The target is muconolactone Delta-isomerase from Actinomycetes. The binder, an antibody Fv, sits on a mostly helical surface of the enzyme.

Target sequence: MEFLVRTENLLPPETSDETRERLRAAERERAQQLRAAGTLKRLWRVPGRNATVGLYEAEDPAVLHEALTSLPMWKWMDVRVEALATHPQER

Starting design: VH: QVELVQSGAEVKKPGESLKISCKGSGFTFAEGQIGWVRQAPGKGLEWMGIILVALDEARYSPSFQGQVTISADKSISTAYLQWSSLKASDTAMYYCATFEWYTQSLQYWGQGTLVTVSS VL: DIALTQPASVSGSPGQSITISCTGTSSDTGVLDYASWYQQHPGKAPKLMIYDVSERPSGVSNRFSGSKSGNTASLTISGLQAEDEADYYCSSSELDEGATVFGGGTKLTVL

Folding the sequences together gives this model.
Amino acid sequence: MEFLVRTENLLPPETSDETRERLRAAERERAQQLRAAGTLKRLWRVPGRNATVGLYEAEDPAVLHEALTSLPMWKWMDVRVEALATHPQER
Amino acid sequence: QVELVQSGAEVKKPGESLKISCKGSGFTFAEGQIGWVRQAPGKGLEWMGIILVALDEARYSPSFQGQVTISADKSISTAYLQWSSLKASDTAMYYCATFEWYTQSLQYWGQGTLVTVSS
Amino acid sequence: DIALTQPASVSGSPGQSITISCTGTSSDTGVLDYASWYQQHPGKAPKLMIYDVSERPSGVSNRFSGSKSGNTASLTISGLQAEDEADYYCSSSELDEGATVFGGGTKLTVL
Repeated sequence: MEFLVRTENLLPPETSDETRERLRAAERERAQQLRAAGTLKRLWRVPGRNATVGLYEAEDPAVLHEALTSLPMWKWMDVRVEALATHPQER
Repeated sequence: QVELVQSGAEVKKPGESLKISCKGSGFTFAEGQIGWVRQAPGKGLEWMGIILVALDEARYSPSFQGQVTISADKSISTAYLQWSSLKASDTAMYYCATFEWYTQSLQYWGQGTLVTVSS
Repeated sequence: DIALTQPASVSGSPGQSITISCTGTSSDTGVLDYASWYQQHPGKAPKLMIYDVSERPSGVSNRFSGSKSGNTASLTISGLQAEDEADYYCSSSELDEGATVFGGGTKLTVL
């Protein structure tokens, strides 16, 4: 199944530059693992917002949730998920 | 329920090869990470290394680099630790554990595999 | 490369509080920002008690708490019980490498 995942990053602004960079590096590493597994297919930045859109593929919502909660930034993520089905015109 | 089930105890002689296994269930193995921890008799825990299953990439503690091989077969949800030539000093308990990227911790542990190497 | 120093042993009486320390040898005070604590009873696999300095996994008693000051992490056990008698290991992880370092372990005796 494919899912469109909309994320806003709410990392506190008082977070030190050192902590922020360590979290970003860990997030990049985890994202690479999820890409290699085929779970994370694509990411987009939303212009004008501290937000991203991701295209995910997972067997079911529980597998997707496992992937999302594995991200280092999870506790500061405001996440909305839309499950997608193949449109008849794409067949 | 996350489970790691390790292969049974081994009694070996110096110079022999060995491959022990760690079979995972209850989580997405292909996205997981499995770490290996050694505990010599009466001693503390020692980090050996990790397999990043999605990347098919092993990373080793400096003390174990070149001494062991860590691998995985995601088609059967199994991680491996192997020696090409055992030494008596390899006598220890060997644990596998899930490495949780979010918490940077070892959350679920296998029951351990006792390896005894005696001349 | 980080080394973690723990006392070899600590002891306490039932109902008391005890604290086990874990000190990094690196000058980097952030080395223990992701400290974890493991409990190991004889003949058993280790159990994760604390992660991320102070967080408890589901199913771990709130008698176990963690804290950090500078380059020292601490595990505190309140209301000490006989079943708390075990070995305790601290650990630190390098956040983006998937690597862990363990302390030497502390034997807790409940008198």

The site spans a helical stretch from target T19 to A37, another from V63 to S70, and loop residues T39, L71, P72 and W74. Numbering is sequential along each chain, not by an antibody scheme. All structures and effects here come from computational prediction, not measurement. Each mutant is built on and compared with the incumbent, the best design so far.

## Mutant 1: heavy-chain F27L

The sequence containing heavy-chain F27L is predicted to bind more loosely, so the starting design stays. This CDR-H1 phenylalanine only grazes target E66, and the mutant cannot be placed reliably. The contacts do not explain the loss, though the ring may support the loop's shape.

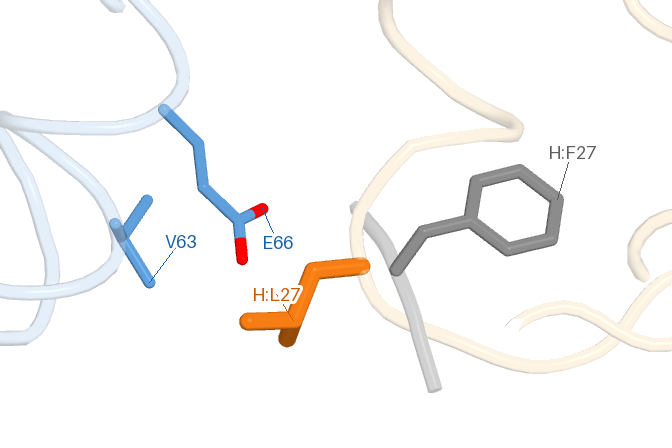
Heavy-chain F27L near target V63 and E66, with the old side chain gray, the new one orange and target residues blue. The close-ups each come from a single predicted structure, whose polar contacts are dashed; only those that persist from model to model count as bonds in the text.

## Mutant 2: heavy-chain E31I

If heavy-chain E31I is applied, predicted binding goes up, and this becomes the incumbent. The CDR-H1 glutamate packs against target L34 and T39 and hydrogen-bonds to T39. Isoleucine instead rests on target L34 and A67, keeping the backbone hydrogen bond to R30. This nonpolar patch probably suits a hydrocarbon better than a charge.

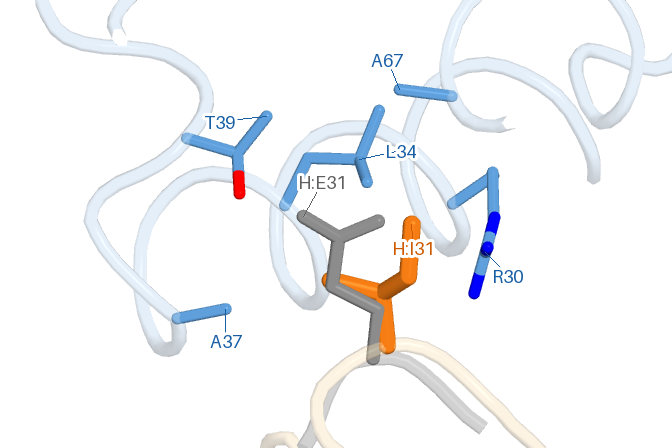
Heavy-chain E31I among target R30, L34, T39 and A67.

## Mutant 3: heavy-chain R59Y

Incorporating heavy-chain R59Y reduces predicted affinity, and it is dropped. The CDR-H2 arginine forms a salt bridge with target E29, whereas tyrosine finds no lasting partner. Contacts shift elsewhere, including a new backbone hydrogen bond from light-chain E97 to target E29, but apparently cannot replace the charge pair.

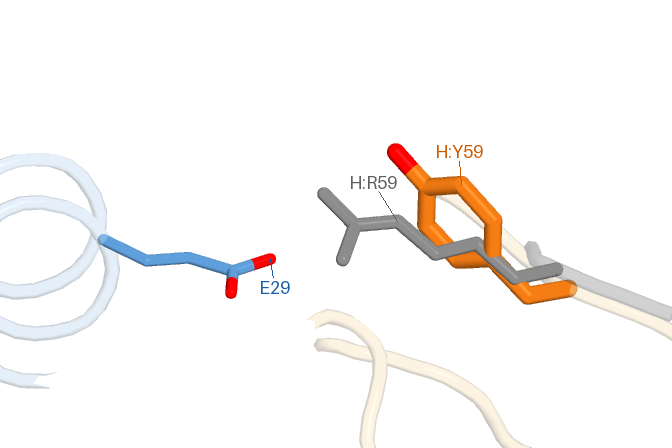
Heavy-chain R59Y beside target E29.

## Mutant 4: light-chain Y34L

Predicted affinity with light-chain Y34L shows no real departure from the incumbent, which stays. In CDR-L1, tyrosine brushes target R22 and L23, and leucine brushes only R22. Such light contact seems to contribute little, and the accompanying shifts in CDR-H3 contacts bring no evident net change.

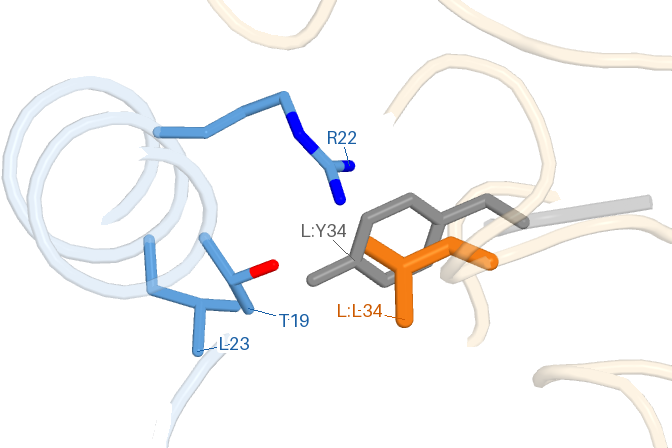
Light-chain Y34L near target T19, R22 and L23.

## Mutant 5: light-chain G30D

Following light-chain G30D, the binder is expected to bind about as tightly as the incumbent, so glycine stays. Its CDR-L1 backbone hydrogen bond to target R22 gives way to a glancing contact. Aspartate could in principle pair with that arginine, but no salt bridge appears.

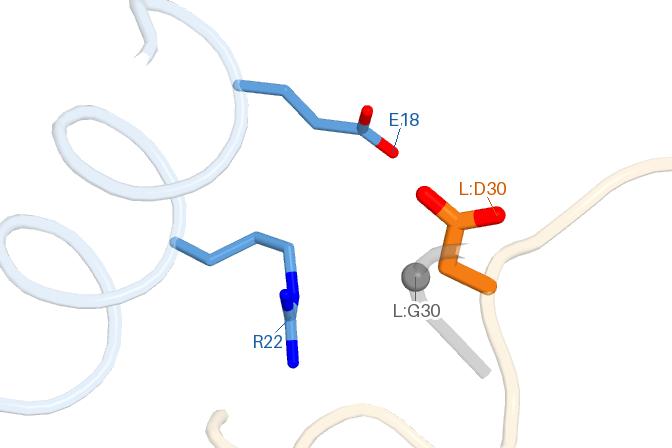
Light-chain G30D near target E18 and R22.

## Mutant 6: heavy-chain I31D, light-chain D33W and L95Q

The sequence containing heavy-chain I31D with light-chain D33W and L95Q is predicted to bind far more loosely and is discarded. It has no dependable pose. In the incumbent, heavy-chain I31 covers target L34 and A67, light-chain D33 pairs with target R22, and light-chain L95 lies against target R22, L23 and A26. Removing a charge partner while making nonpolar contacts polar is plausibly costly, but no single mutation can be blamed.

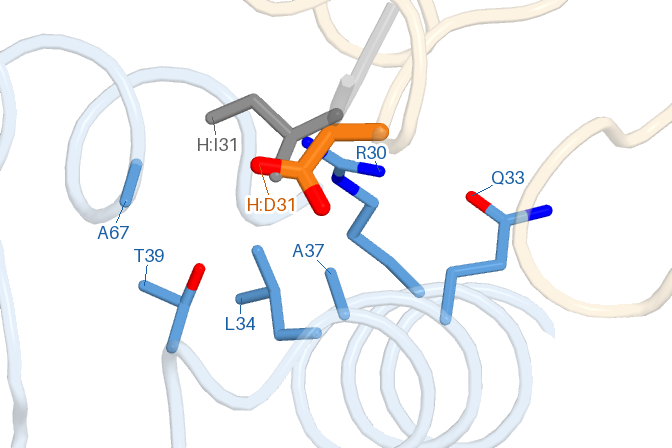
Heavy-chain I31D among target R30, L34, T39 and A67.

## Mutant 7: light-chain L95I

If light-chain L95I is applied, predicted binding stays about flat, and leucine is retained. Isoleucine at this CDR-L3 position still packs against target R22 and A26 but loses L23, suggesting that the last contact is dispensable.

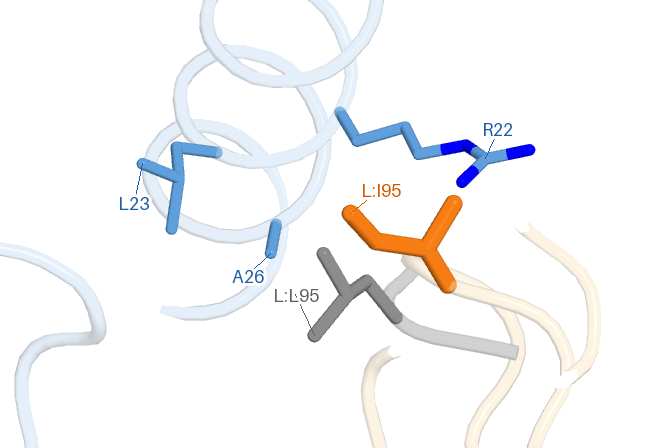
Light-chain L95I beside target R22, L23 and A26.

## Mutant 8: heavy-chain F27R

Incorporating heavy-chain F27R sharply reduces predicted affinity, so phenylalanine stays. Arginine might seem a match for nearby target E66, yet the complex cannot be modelled with confidence. Since leucine also does poorly, the ring probably matters to CDR-H1 structure more than its faint target contact suggests.

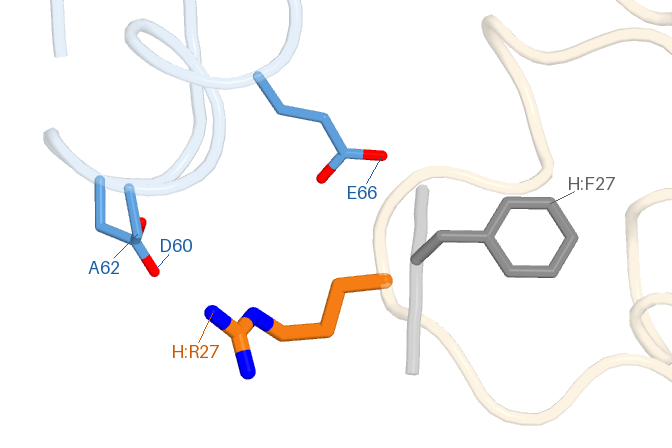
Heavy-chain F27R laid onto the incumbent's pose, near target D60, A62 and E66.

## Mutant 9: heavy-chain A54L

Predicted affinity with heavy-chain A54L shows a steep decline from the incumbent, which stays. The CDR-H2 alanine sits against target Q33, and the leucine mutant yields no reliable pose. There may be too little room against the helix for a larger side chain.

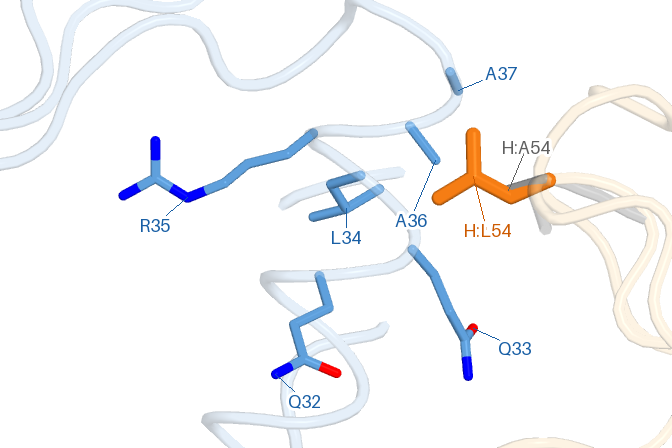
Heavy-chain A54L laid onto the incumbent's pose, beside target Q32 through A37.

## Mutant 10: heavy-chain L55K

Following heavy-chain L55K, the binder is expected to bind more tightly and becomes the incumbent. Lysine preserves the packing of this CDR-H2 position against target Q33 and adds a salt bridge to target E29. Its long aliphatic stem and charged tip likely let it do both jobs.

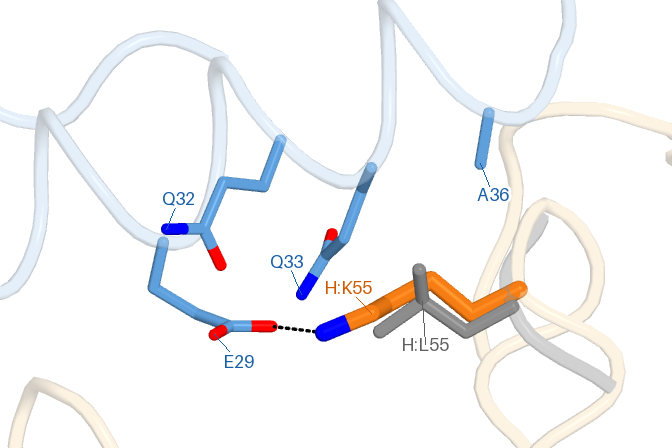
Heavy-chain L55K with target E29, Q32, Q33 and A36.

## Mutant 11: heavy-chain T28M

The sequence containing heavy-chain T28M is predicted to bind much more loosely and is dropped. In CDR-H1, methionine keeps the backbone hydrogen bond to target E66 and packs against V63 and E66, but lacks threonine's side-chain hydrogen bond to E66. Heavy-chain I31 also loses its packing against target E66, and heavy-chain Y102 its backbone bond to target S70. The small hydroxyl side chain appears more useful here than extra nonpolar surface.

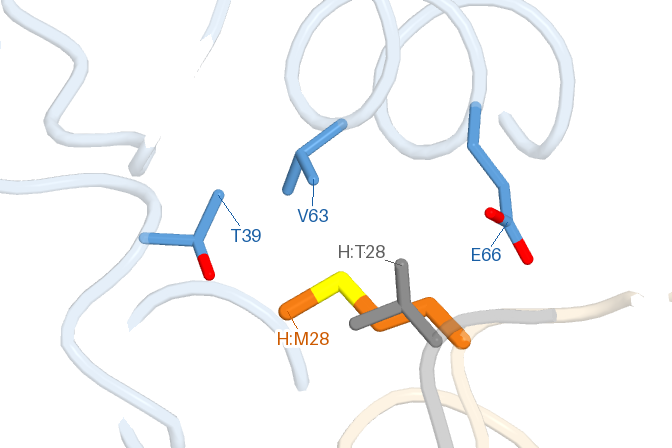
Heavy-chain T28M near target T39, V63 and E66.

## Mutant 12: heavy-chain K55Y

If heavy-chain K55Y is applied, predicted binding stays roughly level, and lysine remains. Tyrosine trades the salt bridge for a hydrogen bond to target E29, bonds to the backbone of target Q33, and packs along E29, Q32, Q33 and A36. Heavy-chain Y102 again loses its bond to target S70. Lysine and tyrosine both offer target E29 a polar partner, which may explain the tie.

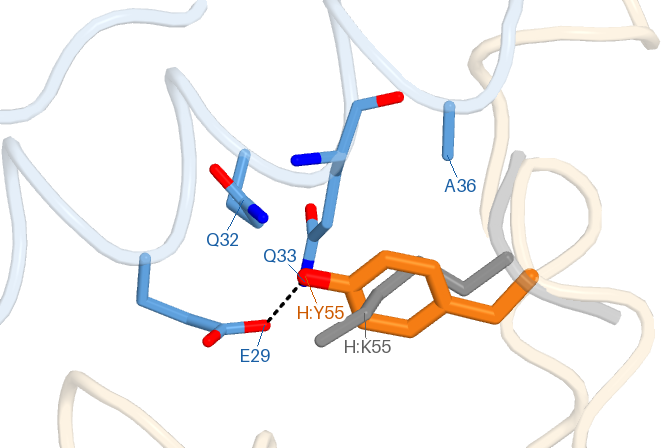
Heavy-chain K55Y with target E29, Q32, Q33 and A36.

## Mutant 13: heavy-chain T28E and A54D, light-chain D28E

Incorporating heavy-chain T28E and A54D with light-chain D28E greatly reduces predicted affinity, and none is kept. The pose is uncertain. Judging from the incumbent, heavy-chain E28 could repel target E66, and heavy-chain D54 could crowd target Q33. The light-chain mutation preserves a charge near target E18 and R22. Their effects cannot be separated.

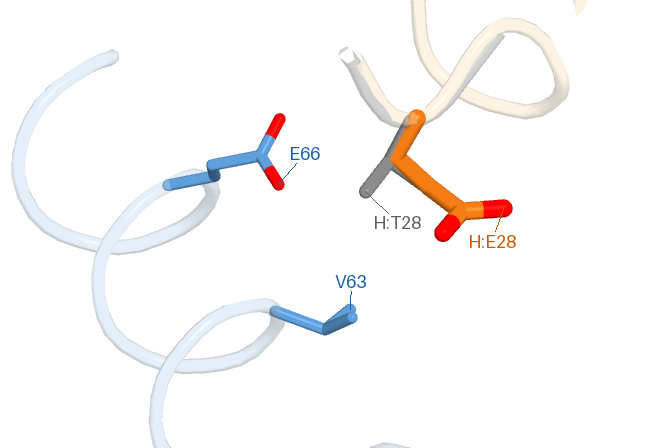
Heavy-chain T28E laid onto the incumbent's pose, near target V63 and E66.

## Mutant 14: heavy-chain I31V, L52P and R59P

Predicted affinity with heavy-chain I31V, L52P and R59P falls far below that of the incumbent, which stays. No trustworthy pose emerges. Valine shortens the side chain lying on target L34, E66 and A67, and R59P removes a partner of target E29. Heavy-chain L52 only skims the target, but prolines could distort CDR-H2. Any of these may contribute.

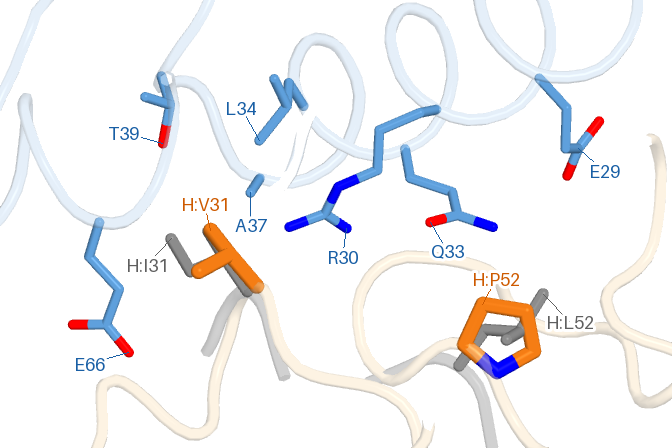
Heavy-chain I31V and L52P near target E29, R30, Q33, L34 and E66.

## Mutant 15: heavy-chain Q33S

Following heavy-chain Q33S, the binder is expected to bind far more tightly and becomes the incumbent. The CDR-H1 glutamine hydrogen-bonds to target R30, while serine scarcely reaches target R30 and Q33. Heavy-chain A54 gains packing against target A37, although heavy-chain I31 and W101 lose theirs against target E66 and P72, respectively. The contacts alone do not explain so large a gain. A smaller residue may let neighbouring loops settle against the helix.

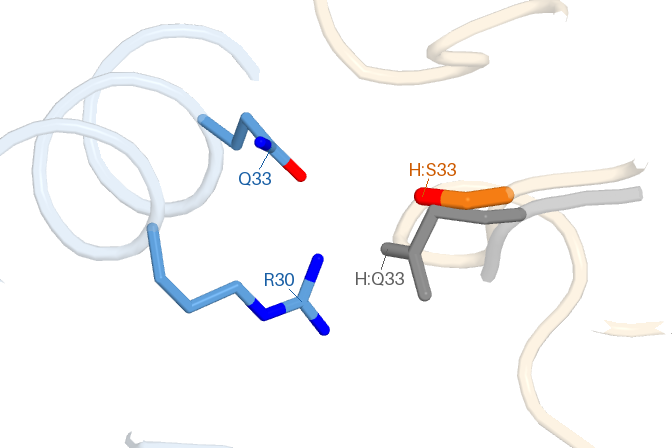
Heavy-chain Q33S facing target R30 and Q33.

## Mutant 16: heavy-chain Y102W

The sequence containing heavy-chain Y102W is predicted to bind more loosely and is set aside. The CDR-H3 tyrosine makes a backbone-to-backbone hydrogen bond with target S70 and packs against S70, L71, W74 and K75. Tryptophan retains only the S70 packing, so its broad, rigid ring probably fits this loop poorly.

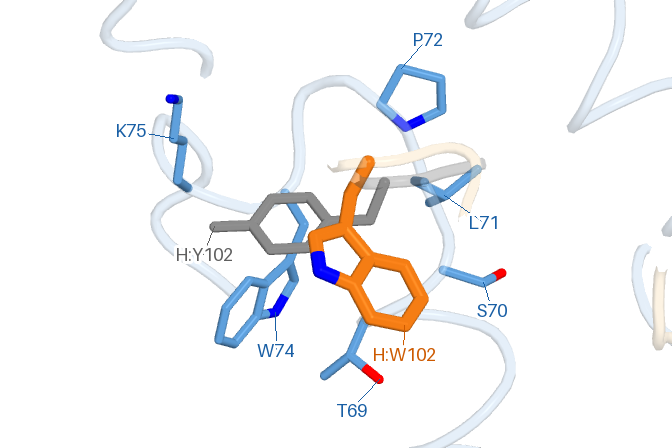
Heavy-chain Y102W near target S70, L71, W74 and K75.

## Mutant 17: heavy-chain A30K and Y102R, light-chain D96P

If heavy-chain A30K and Y102R are applied with light-chain D96P, predicted binding goes up, and all three carry forward. Heavy-chain K30 grazes target A37, as alanine does, and also T39. Heavy-chain R102 keeps the backbone bond to target S70 and packing against S70 and W74, but not L71 or K75.

In CDR-L3, light-chain P96 extends packing from target A25 to E29, and light-chain L95 gains contact with target A26. The salt bridge from light-chain D52 to target K75 is lost. Removing an acid near target E29 may help, but no mutation is tested alone.

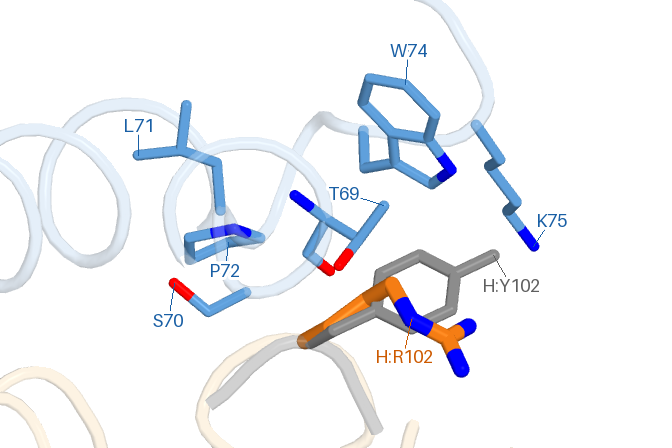
Heavy-chain Y102R near target S70, L71, W74 and K75.

## Mutant 18: heavy-chain W101L

Incorporating heavy-chain W101L reduces predicted affinity, so tryptophan stays. Its CDR-H3 ring spans target E29, R30 and Q33 and hydrogen-bonds to that glutamine. Leucine reaches only E29 and R30, and heavy-chain R102 loses its backbone bond to target S70. The indole's breadth and hydrogen-bond donor probably both help.

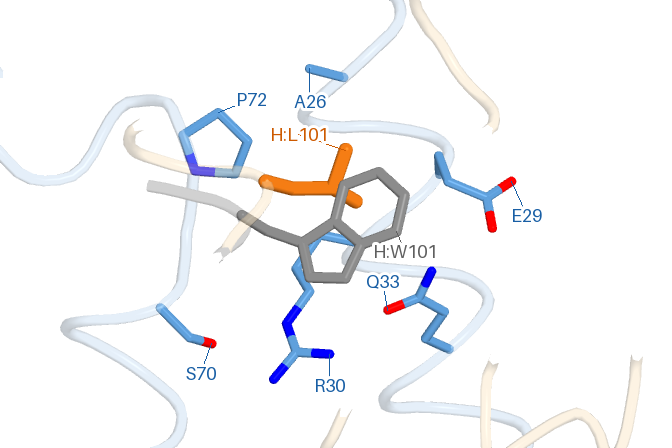
Heavy-chain W101L among target E29, R30, Q33 and S70.

## Final design

The best design is mutant 17, predicted to bind far more tightly than the start. It carries heavy-chain A30K, E31I, Q33S, L55K and Y102R, plus light-chain D96P.

Final sequence: VH: QVELVQSGAEVKKPGESLKISCKGSGFTFKIGSIGWVRQAPGKGLEWMGIILVAKDEARYSPSFQGQVTISADKSISTAYLQWSSLKASDTAMYYCATFEWRTQSLQYWGQGTLVTVSS VL: DIALTQPASVSGSPGQSITISCTGTSSDTGVLDYASWYQQHPGKAPKLMIYDVSERPSGVSNRFSGSKSGNTASLTISGLQAEDEADYYCSSSELPEGATVFGGGTKLTVL

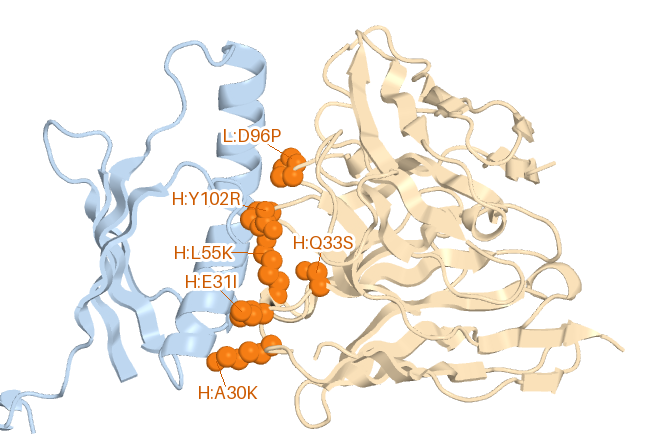
The final complex, with the target pale blue, the binder pale orange and side chains that differ from the start as orange spheres.

## What the target wants

The predictions favor an interface carried mainly by the heavy chain. Target E29 is best served by heavy-chain R59 together with lysine or tyrosine at 55. Heavy-chain 31 favors isoleucine against target L34 and A67, 28 favors threonine bonded to target E66, and 101 favors tryptophan across target E29, R30 and Q33. Small residues are preferred at heavy-chain 33 and 54, and phenylalanine at 27. At heavy-chain 102, tyrosine and arginine both maintain contact with target S70 and W74.

The light chain covers the region around target R22, A25 and A26, where the single mutations at light-chain 30, 34 and 95 change predicted binding little. On the heavy chain, the predictions argue against added bulk at 28 or 54, tryptophan at 102, removing the rings at 27 or 101, and giving up the positive charge at 59.